Designing a minibinder for a DUF1735 protein

Our target is a DUF1735 domain-containing protein from Bacteroidota, possibly just one domain of it. The site spans a face of strands, their adjoining loops and the N-terminal segment.

Target sequence: MTVFRRRFHYLLLVGALLLAGCDSSSSGGDTIFLNHELTEDISGSPITLAFSADEVTTGRLQDITCNCELDVADFLDVQGFSKSDIVSARLEAADIVMLFPVNENVDFLDQAILKLTAPGISPTEVANTSSFPSSRTGSMNVLPNRDIASFLDRPTFGLILQIDPATLRAGQNYQMSLVLTMRLEVSGL

Our 94-residue starting binder: MSRRDKEALEEAIEEFIENNDDIIEYDEGYLTLLSANPIDDDPNKYEAVVHVFYEDEDYIENVILFLIATKQPDGTFEVEEDDPRHRRRFRNPR

The predicted pose of the binder on its target:
């Protein structure tokens, strides 16, 4: 019997994640590191940044605000932690994914700057790029010394993607997603 | 896309990944349907953008897929990868 491909479910990976976390590092005390791929908001909807070509000007940086509320509490709960256990956090990777139009590559952009937002915190740059391939996806350069724990400690946090389009198709709606890879340092058992 | 169609599409994508060993080497992981948009002015034809995530003790692996999904008369989907060169794969150490 081929038992290949049970459903893709998070429950089967929890034990392996905890063991790997314990092996990754120990610094300044009893902490472990957790990796989290953030692709969805708190409602389970994919992270989506949308705009119309009629609302955006080429050749200028302009803010696209995600209509999303982000949180890591559910991920931490599955791992046996709470947000109060976070010691530090950083972004490891940020990837832009073209969702719509279906025939569009990321190279219509000249620049992108990713910022985190939260009530009571100034918007903070965490990644940028001015290099876009002829591809449906593009990797951003993550700022290496940016602790984001304060954003993760809020009830929710948000995103702004500042973009500078080189070209836009008149009347076209655009949609992009982000895949965010985070590394969280947590204390406790 | 309706909830029923989304569920049928997700099932077809899981089957497609299961039947294509070169997409992900591991037999478990997380799948996220990032979008499914109509194409070619065909109400039964979609481009699905999919993220697949897997983590073991040594590595985190992510794959972004761009799939063509065609709704069949029975409400199921047939799924194919039109151009594997659009596939994005990256692997990071834990």
């Amino acid at each position: 019997m081929t038992v290949f491909r049970r459903r893709f479910h998070y429950l089967l990976l929890v034990g392996a994640l905890l063991l790997a976390g314990c092996d990754s590092s120990s610094s300044g005390g009893d902490t472990i590191f957790l990796n989290h791929e953030l692709t969805e908001d708190i409602s389970g909807s994919p992270i989506t940044l949308a705009f119309s070509a009629d609302e955006v000007t080429t050749g200028r940086l302009q803010d696209i605000t995600c209509n999303c509320e982000l949180d890591v509490a559910d991920f931490l709960d599955v791992q046996g932690f709470s947000k109060s256990d976070i010691v530090s956090a950083r972004l490891e990777a940020a990837d832009i994914v073209m969702l719509f139009p279906v025939n569009e590559n990321v190279d219509f952009l000249d620049q992108a700057i990713l910022k985190l937002t939260a009530p009571g915190i100034s918007p903070t740059e965490v990644a940028n790029t001015s290099s876009f391939p002829s591809s449906r996806t593009g990797s951003m350069n993550v700022l290496p010394n940016r602790d984001i724990a304060s954003f993760l400690d809020r009830p929710t946090f948000g995103l702004i993607l500042q973009i500078d389009p080189a070209t836009l198709r008149a009347g076209q709606n655009y949609q992009m997603s982000l895949v965010l890879t985070m590394r969280l340092e947590v204390s406790g058992l | 896309m309706s909830r029923r169609d989304k569920e049928a599409l997700e099932e077809a994508i899981e089957e497609f990944i299961e039947n294509n060993d070169d997409i992900i080497e591991y037999d478990e992981g997380y799948l996220t349907l990032l979008s499914a948009n109509p194409i070619d002015d065909d109400p039964n034809k979609y481009e699905a953008v999919v993220h697949v995530f897997y983590e073991d003790e040594d590595y985190i692996e992510n794959v972004i897929l761009f799939l063509i999904a065609t709704k069949q008369p029975d409400g199921t989907f047939e799924v194919e990868e039109d151009d594997p060169r659009h596939r994005r794969r990256f692997r990071n150490p834990r």

Nothing here was measured; every structure and effect comes from computational prediction. Each step mutates the best binder so far, called the reference.

Problem: True or false: I64S makes the binder a weaker binder of the target.

Solution: False, it is predicted to become stronger. In strand 3, isoleucine rests on target V97 and T137, which serine only grazes. The binder resettles, its H51 and N62 gaining hydrogen bonds to target E37 and T181. Perhaps the smaller side chain permits a better seating. We keep I64S.

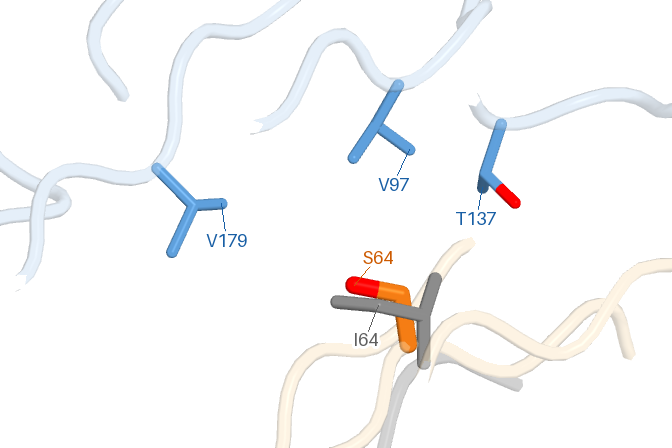
I64S near target V97, T137 and V179, with the old side chain gray, the new orange and target residues blue. In every panel, a dashed line is a polar contact in that particular model; a bond that most other predictions lack is treated as absent in the text.

Problem: How would T32R/H51Y change the binder's engagement with the target?

Solution: It greatly weakens predicted engagement. In strand 1, arginine trades threonine's hydrogen bond to target T39 for a salt bridge with target E40. In strand 2, tyrosine retains histidine's contacts with target E37, T39 and V179. Binder N62 and H86 lose hydrogen bonds, so the added bulk may disturb the wider fit.

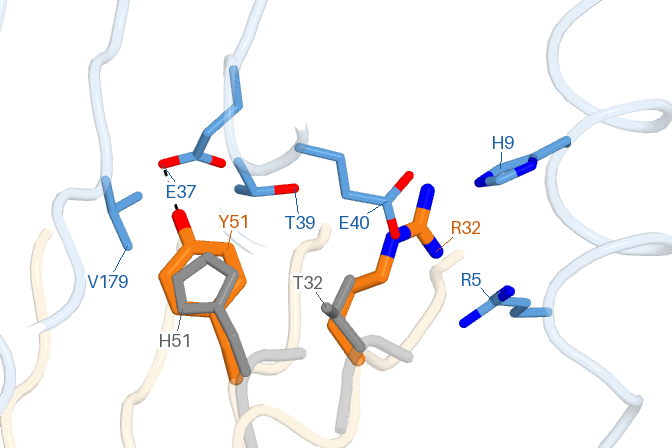
T32R/H51Y with target E37, T39, E40 and V179.

Problem: How does G29W compare with the reference in affinity?

Solution: It falls far short in the prediction. This loop glycine makes backbone hydrogen bonds with target F4 and R5, whereas the tryptophan variant has no reliable placement. The loop may need glycine's small size or flexibility.

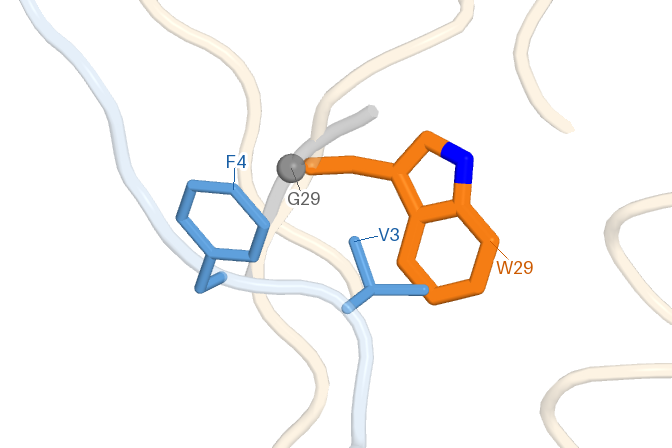
G29W overlaid on the reference pose, beside target V3 and F4.

Problem: How does binding shift, if at all, with E10V/L31Y?

Solution: Predicted binding shifts downward. In helix 1, valine gives up glutamate's contact with target T2. In strand 1, leucine only skims target V3, while tyrosine reaches target F8. But the binder moves and its N62 loses the bond to target T181, possibly outweighing the aromatic contact.

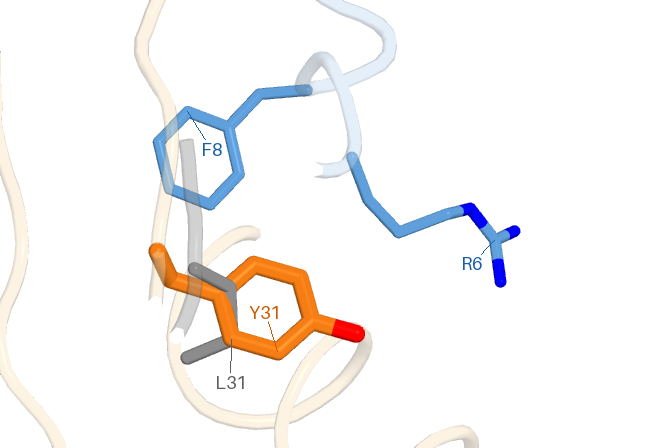
L31Y near target R6 and F8, with the old binder overlaid on the new pose.

Problem: Up, down or flat: how does H51R/N92L affect binding?

Solution: Up, in the prediction. Histidine hydrogen-bonds to target E37; arginine, longer and positively charged, forms salt bridges with both target E37 and D95 while still lying against target V179. In strand 5, asparagine has no stable partner, and leucine brushes target E92 and A93. The pose shifts, costing binder N62 its hydrogen bonds. Charge pairing plausibly helps, though either mutation could contribute. We keep both.

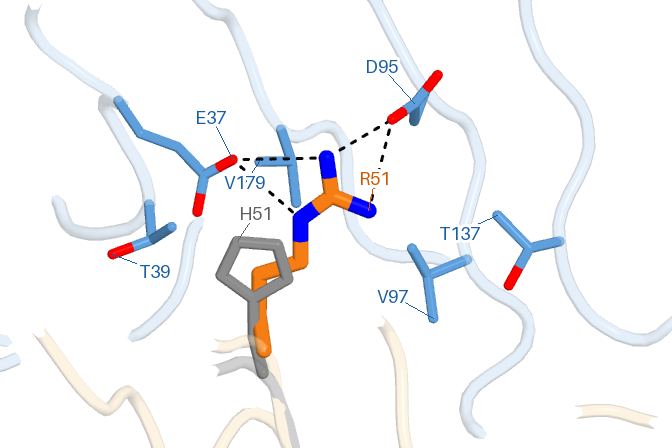
H51R with target E37, D95 and V179.

Problem: Would I17V/S35H be a stronger or a weaker candidate?

Solution: Much weaker, the prediction suggests, with no dependable pose. Binder I17, in helix 1, has no lasting target contact, while S35, in strand 1, sits against target L99. Histidine may crowd that spot, or valine may loosen the binder's own packing.

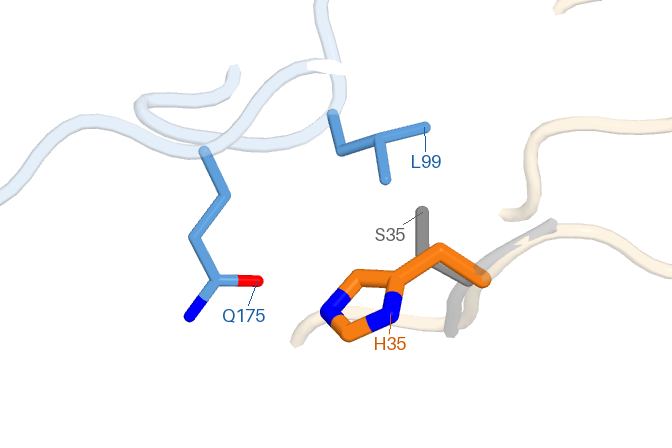
S35H overlaid on the reference pose, beside target L99 and Q175.

Problem: True or false: E10Y/E18K weakens binding.

Solution: False; predicted binding barely shifts. Both lie in helix 1, where E10 only grazes target V3 and E18 has no regular partner. Neither replacement finds one, which may explain why even a charge reversal is tolerated. The reference stands.

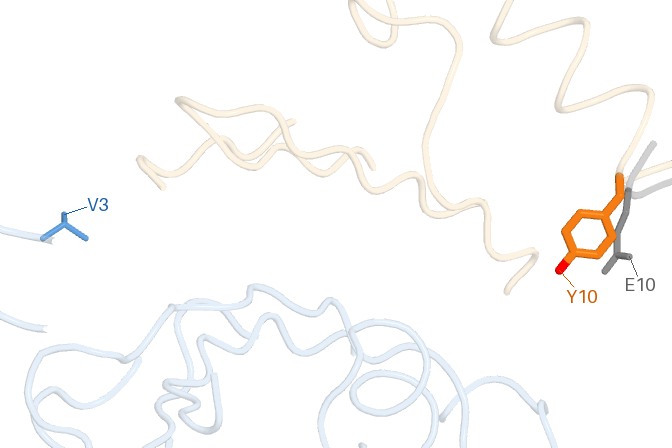
E10Y near target V3.

Problem: How would P84K change engagement?

Solution: Predicted engagement weakens sharply, and the binder cannot be placed with confidence. This loop proline has no consistent target contact, so contacts offer no explanation. Its rigid ring may shape the loop carrying binder H86.

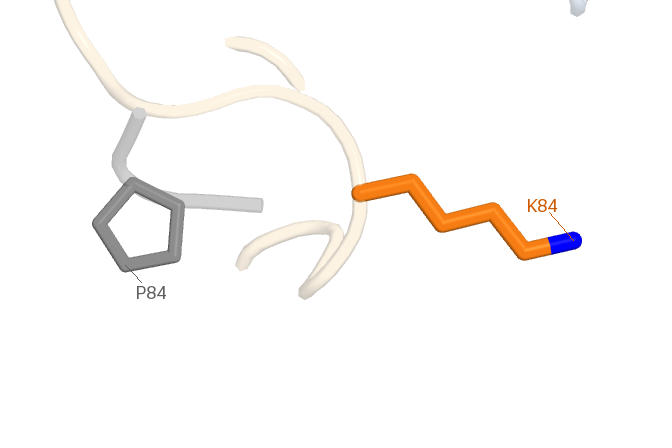
P84K overlaid on the reference pose, with no target residue close enough to draw.

Problem: How does Y30M/F90R compare with the reference?

Solution: It outperforms the reference in predicted affinity. In strand 1, methionine settles against target F8, where tyrosine had no firm contact. In strand 5, phenylalanine merely rests on target S139; arginine hydrogen-bonds to it, lies against target A93 and forms a salt bridge with target D95. Both changes suit their surroundings chemically, and we carry both forward.

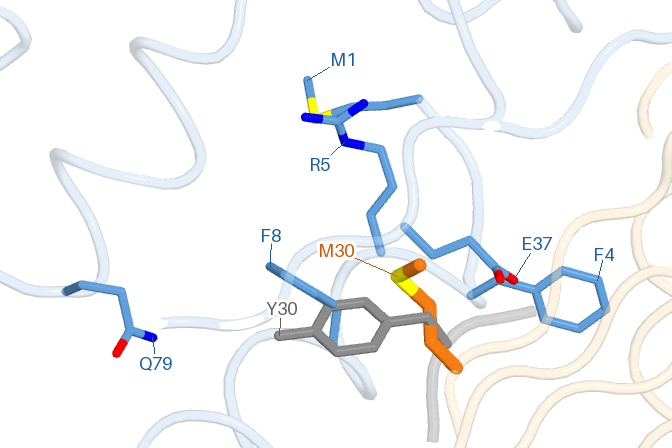
Y30M with target F4, R5 and F8.

Problem: Does binding shift with L92N?

Solution: It shifts far downward in the prediction. Restoring asparagine replaces leucine's light touch on target E92 and A93 with a hydrogen bond to that glutamate, but the binder adopts a different pose. Leucine thus matters in this background, perhaps by steadying strand 5.

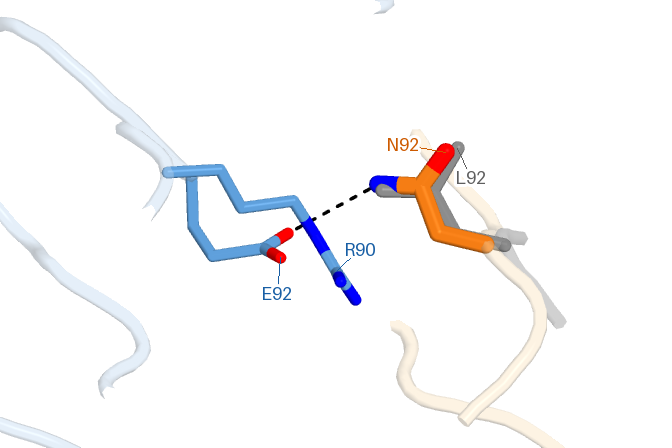
L92N near target R90 and E92, with the old binder overlaid on the new pose.

Problem: Up, down or flat for I60M/R94Q?

Solution: Down, as modelled. In strand 3, methionine keeps isoleucine's contact with target N35 and adds target E92 and T181. At the binder's C-terminus, arginine's backbone hydrogen bond to target R183 gives way to glutamine's bonds with target N35 and R183. These added contacts do not explain the decline.

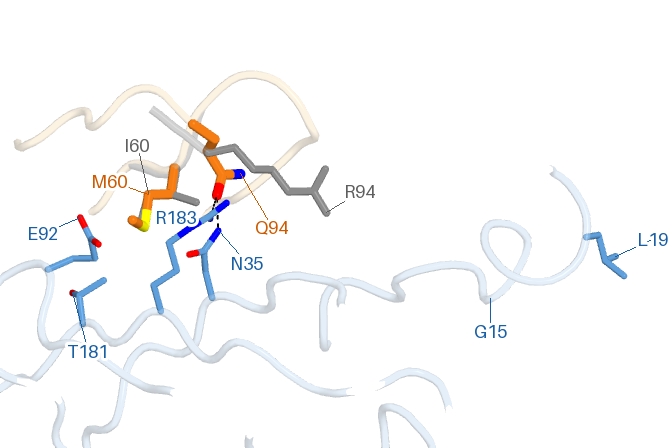
I60M/R94Q with target N35, E92, T181 and R183.

Problem: Is L34F/V49A a stronger or a weaker candidate?

Solution: Weaker, by prediction. In strand 1, leucine fits against target V97, L99 and S177; phenylalanine also reaches target T39 and V179. In strand 2, alanine nearly loses valine's contact with target L99. The pose shifts, and binder E10 and L31 leave target F4. Extra bulk at one position apparently does not make up for less at the other.

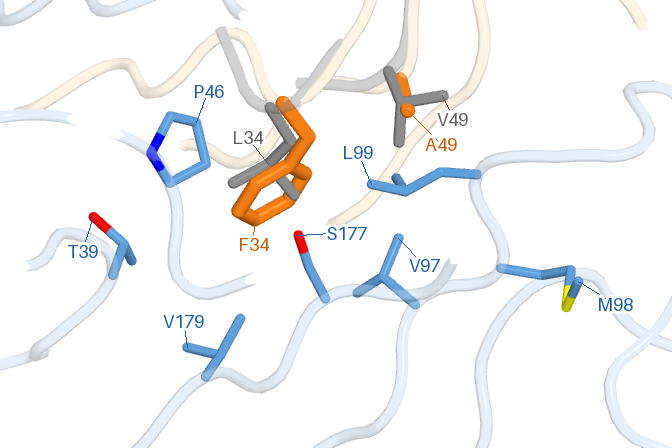
L34F/V49A with target T39, V97, L99, S177 and V179.

Problem: True or false: M30R weakens binding.

Solution: False; computed binding hardly changes. Methionine's contact with target F8 goes, and arginine only skims target H36, E37 and T39. Several binder contacts with target F4 also disappear, suggesting that these N-terminal contacts are dispensable. The reference keeps M30.

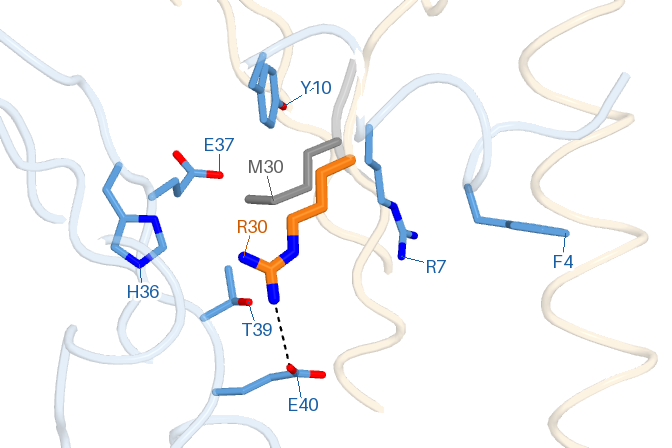
M30R with target F4, H36, E37 and T39.

Problem: How would R51K/F53V change engagement?

Solution: It severely weakens predicted engagement. Lysine touches target T39 but loses arginine's salt bridges to target E37 and D95. Nearby in strand 2, valine loses phenylalanine's contact with target E37, and the pose shifts. Positive charge alone may be insufficient, although the missing ring could also be responsible.

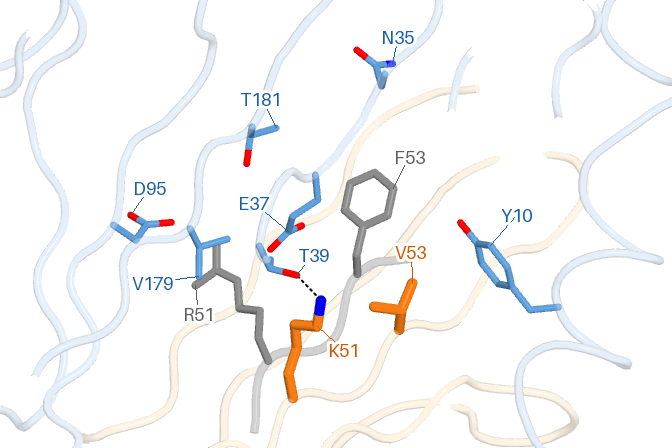
R51K/F53V with target E37, T39, D95 and V179.

Problem: How does L34A/R90E compare with the reference?

Solution: It falls far short in predicted affinity, with no trustworthy pose. Alanine removes most of the side chain covering target V97, L99 and S177. Glutamate puts a negative charge where arginine paired with target D95. Lost packing, repulsion or both could be the cause.

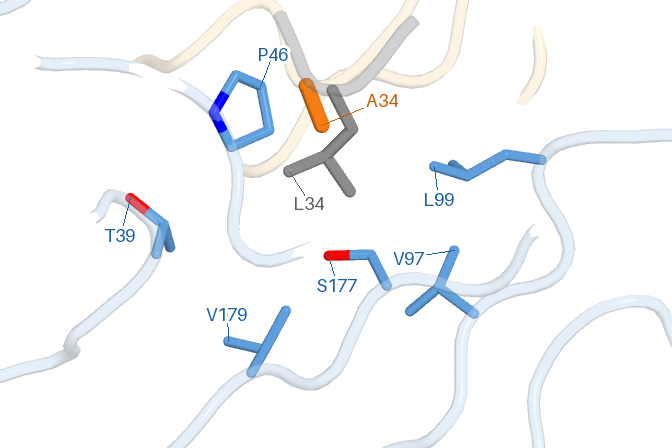
L34A overlaid on the reference pose, with target V97, L99 and S177.

Problem: Which way, if any, does binding shift with S35W?

Solution: Steeply downward, in the prediction. Serine touches target L99; tryptophan adds target F100 and Q175. However, binder L34 loses target L99 and S177, and binder N37 loses its hydrogen bond to the backbone of target L99. The ring probably props the surfaces apart, as histidine may have done earlier.

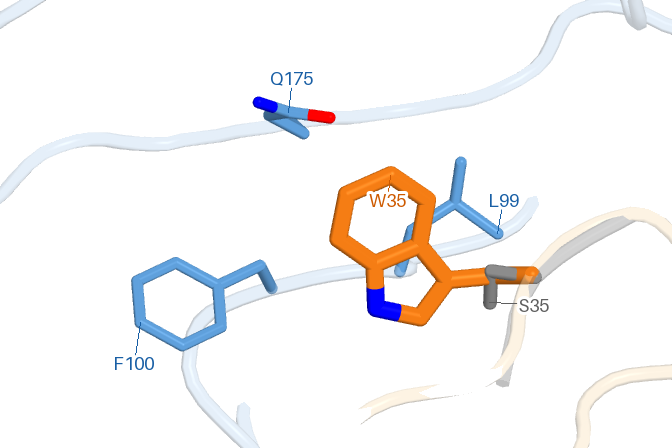
S35W with target L99, F100 and Q175.

Problem: Up, down or flat for L31S/I60T?

Solution: Down, by computation. Leucine rests on target F4, whereas serine only brushes target T2, V3 and R6. Threonine loses isoleucine's contact with target N35, and the pose shifts. These smaller, polar side chains may supply too little packing.

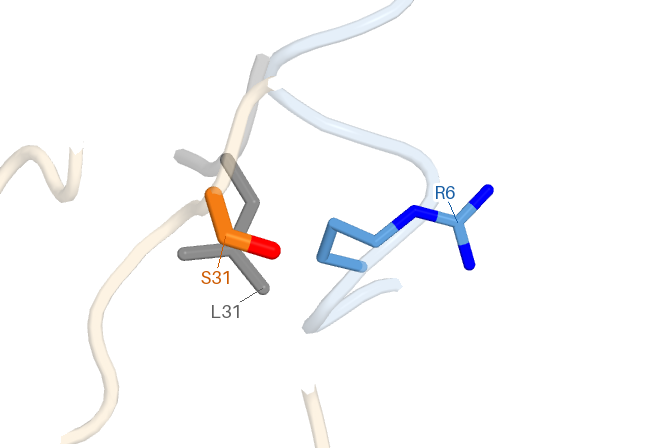
L31S near target R6, with the old binder overlaid on the new pose.

The best design carries Y30M/H51R/I64S/F90R/N92L. It is predicted to bind far better than the start, with a confidently modelled interface.

Final sequence: MSRRDKEALEEAIEEFIENNDDIIEYDEGMLTLLSANPIDDDPNKYEAVVRVFYEDEDYIENVSLFLIATKQPDGTFEVEEDDPRHRRRRRLPR

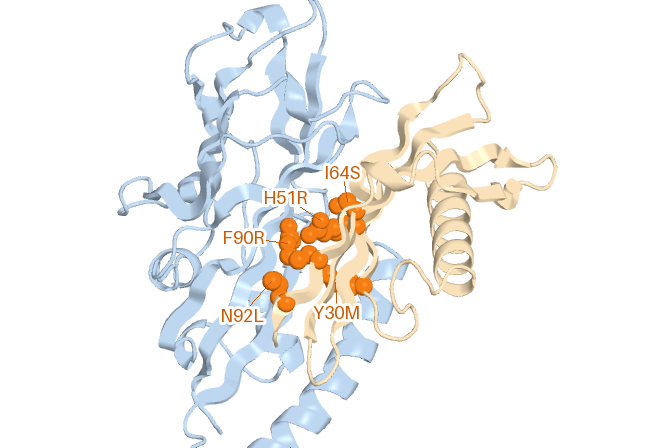
The final complex, with the target pale blue, the binder pale orange and changed side chains as orange spheres.

What does this target want? The predictions favor arginines at binder positions 51 and 90, facing the acidic patch of target E37 and D95, with binder F53 alongside. They favor moderately sized hydrophobic side chains, binder L34 and V49, against target L99, and a small residue at binder position 35, which appears to let binder N37 reach the target's backbone. Binder L31 and I60 supply further packing, though neither was tested alone.

Single mutations favor serine over isoleucine at binder position 64 and support retaining binder G29, P84 and L92, despite the last two making little or no contact. Binder positions 10, 18 and 30 appear more forgiving. The predictions argue against bulk at binder positions 29 and 35, probably against an acid facing target D95, and against adding contacts at the expense of the overall fit.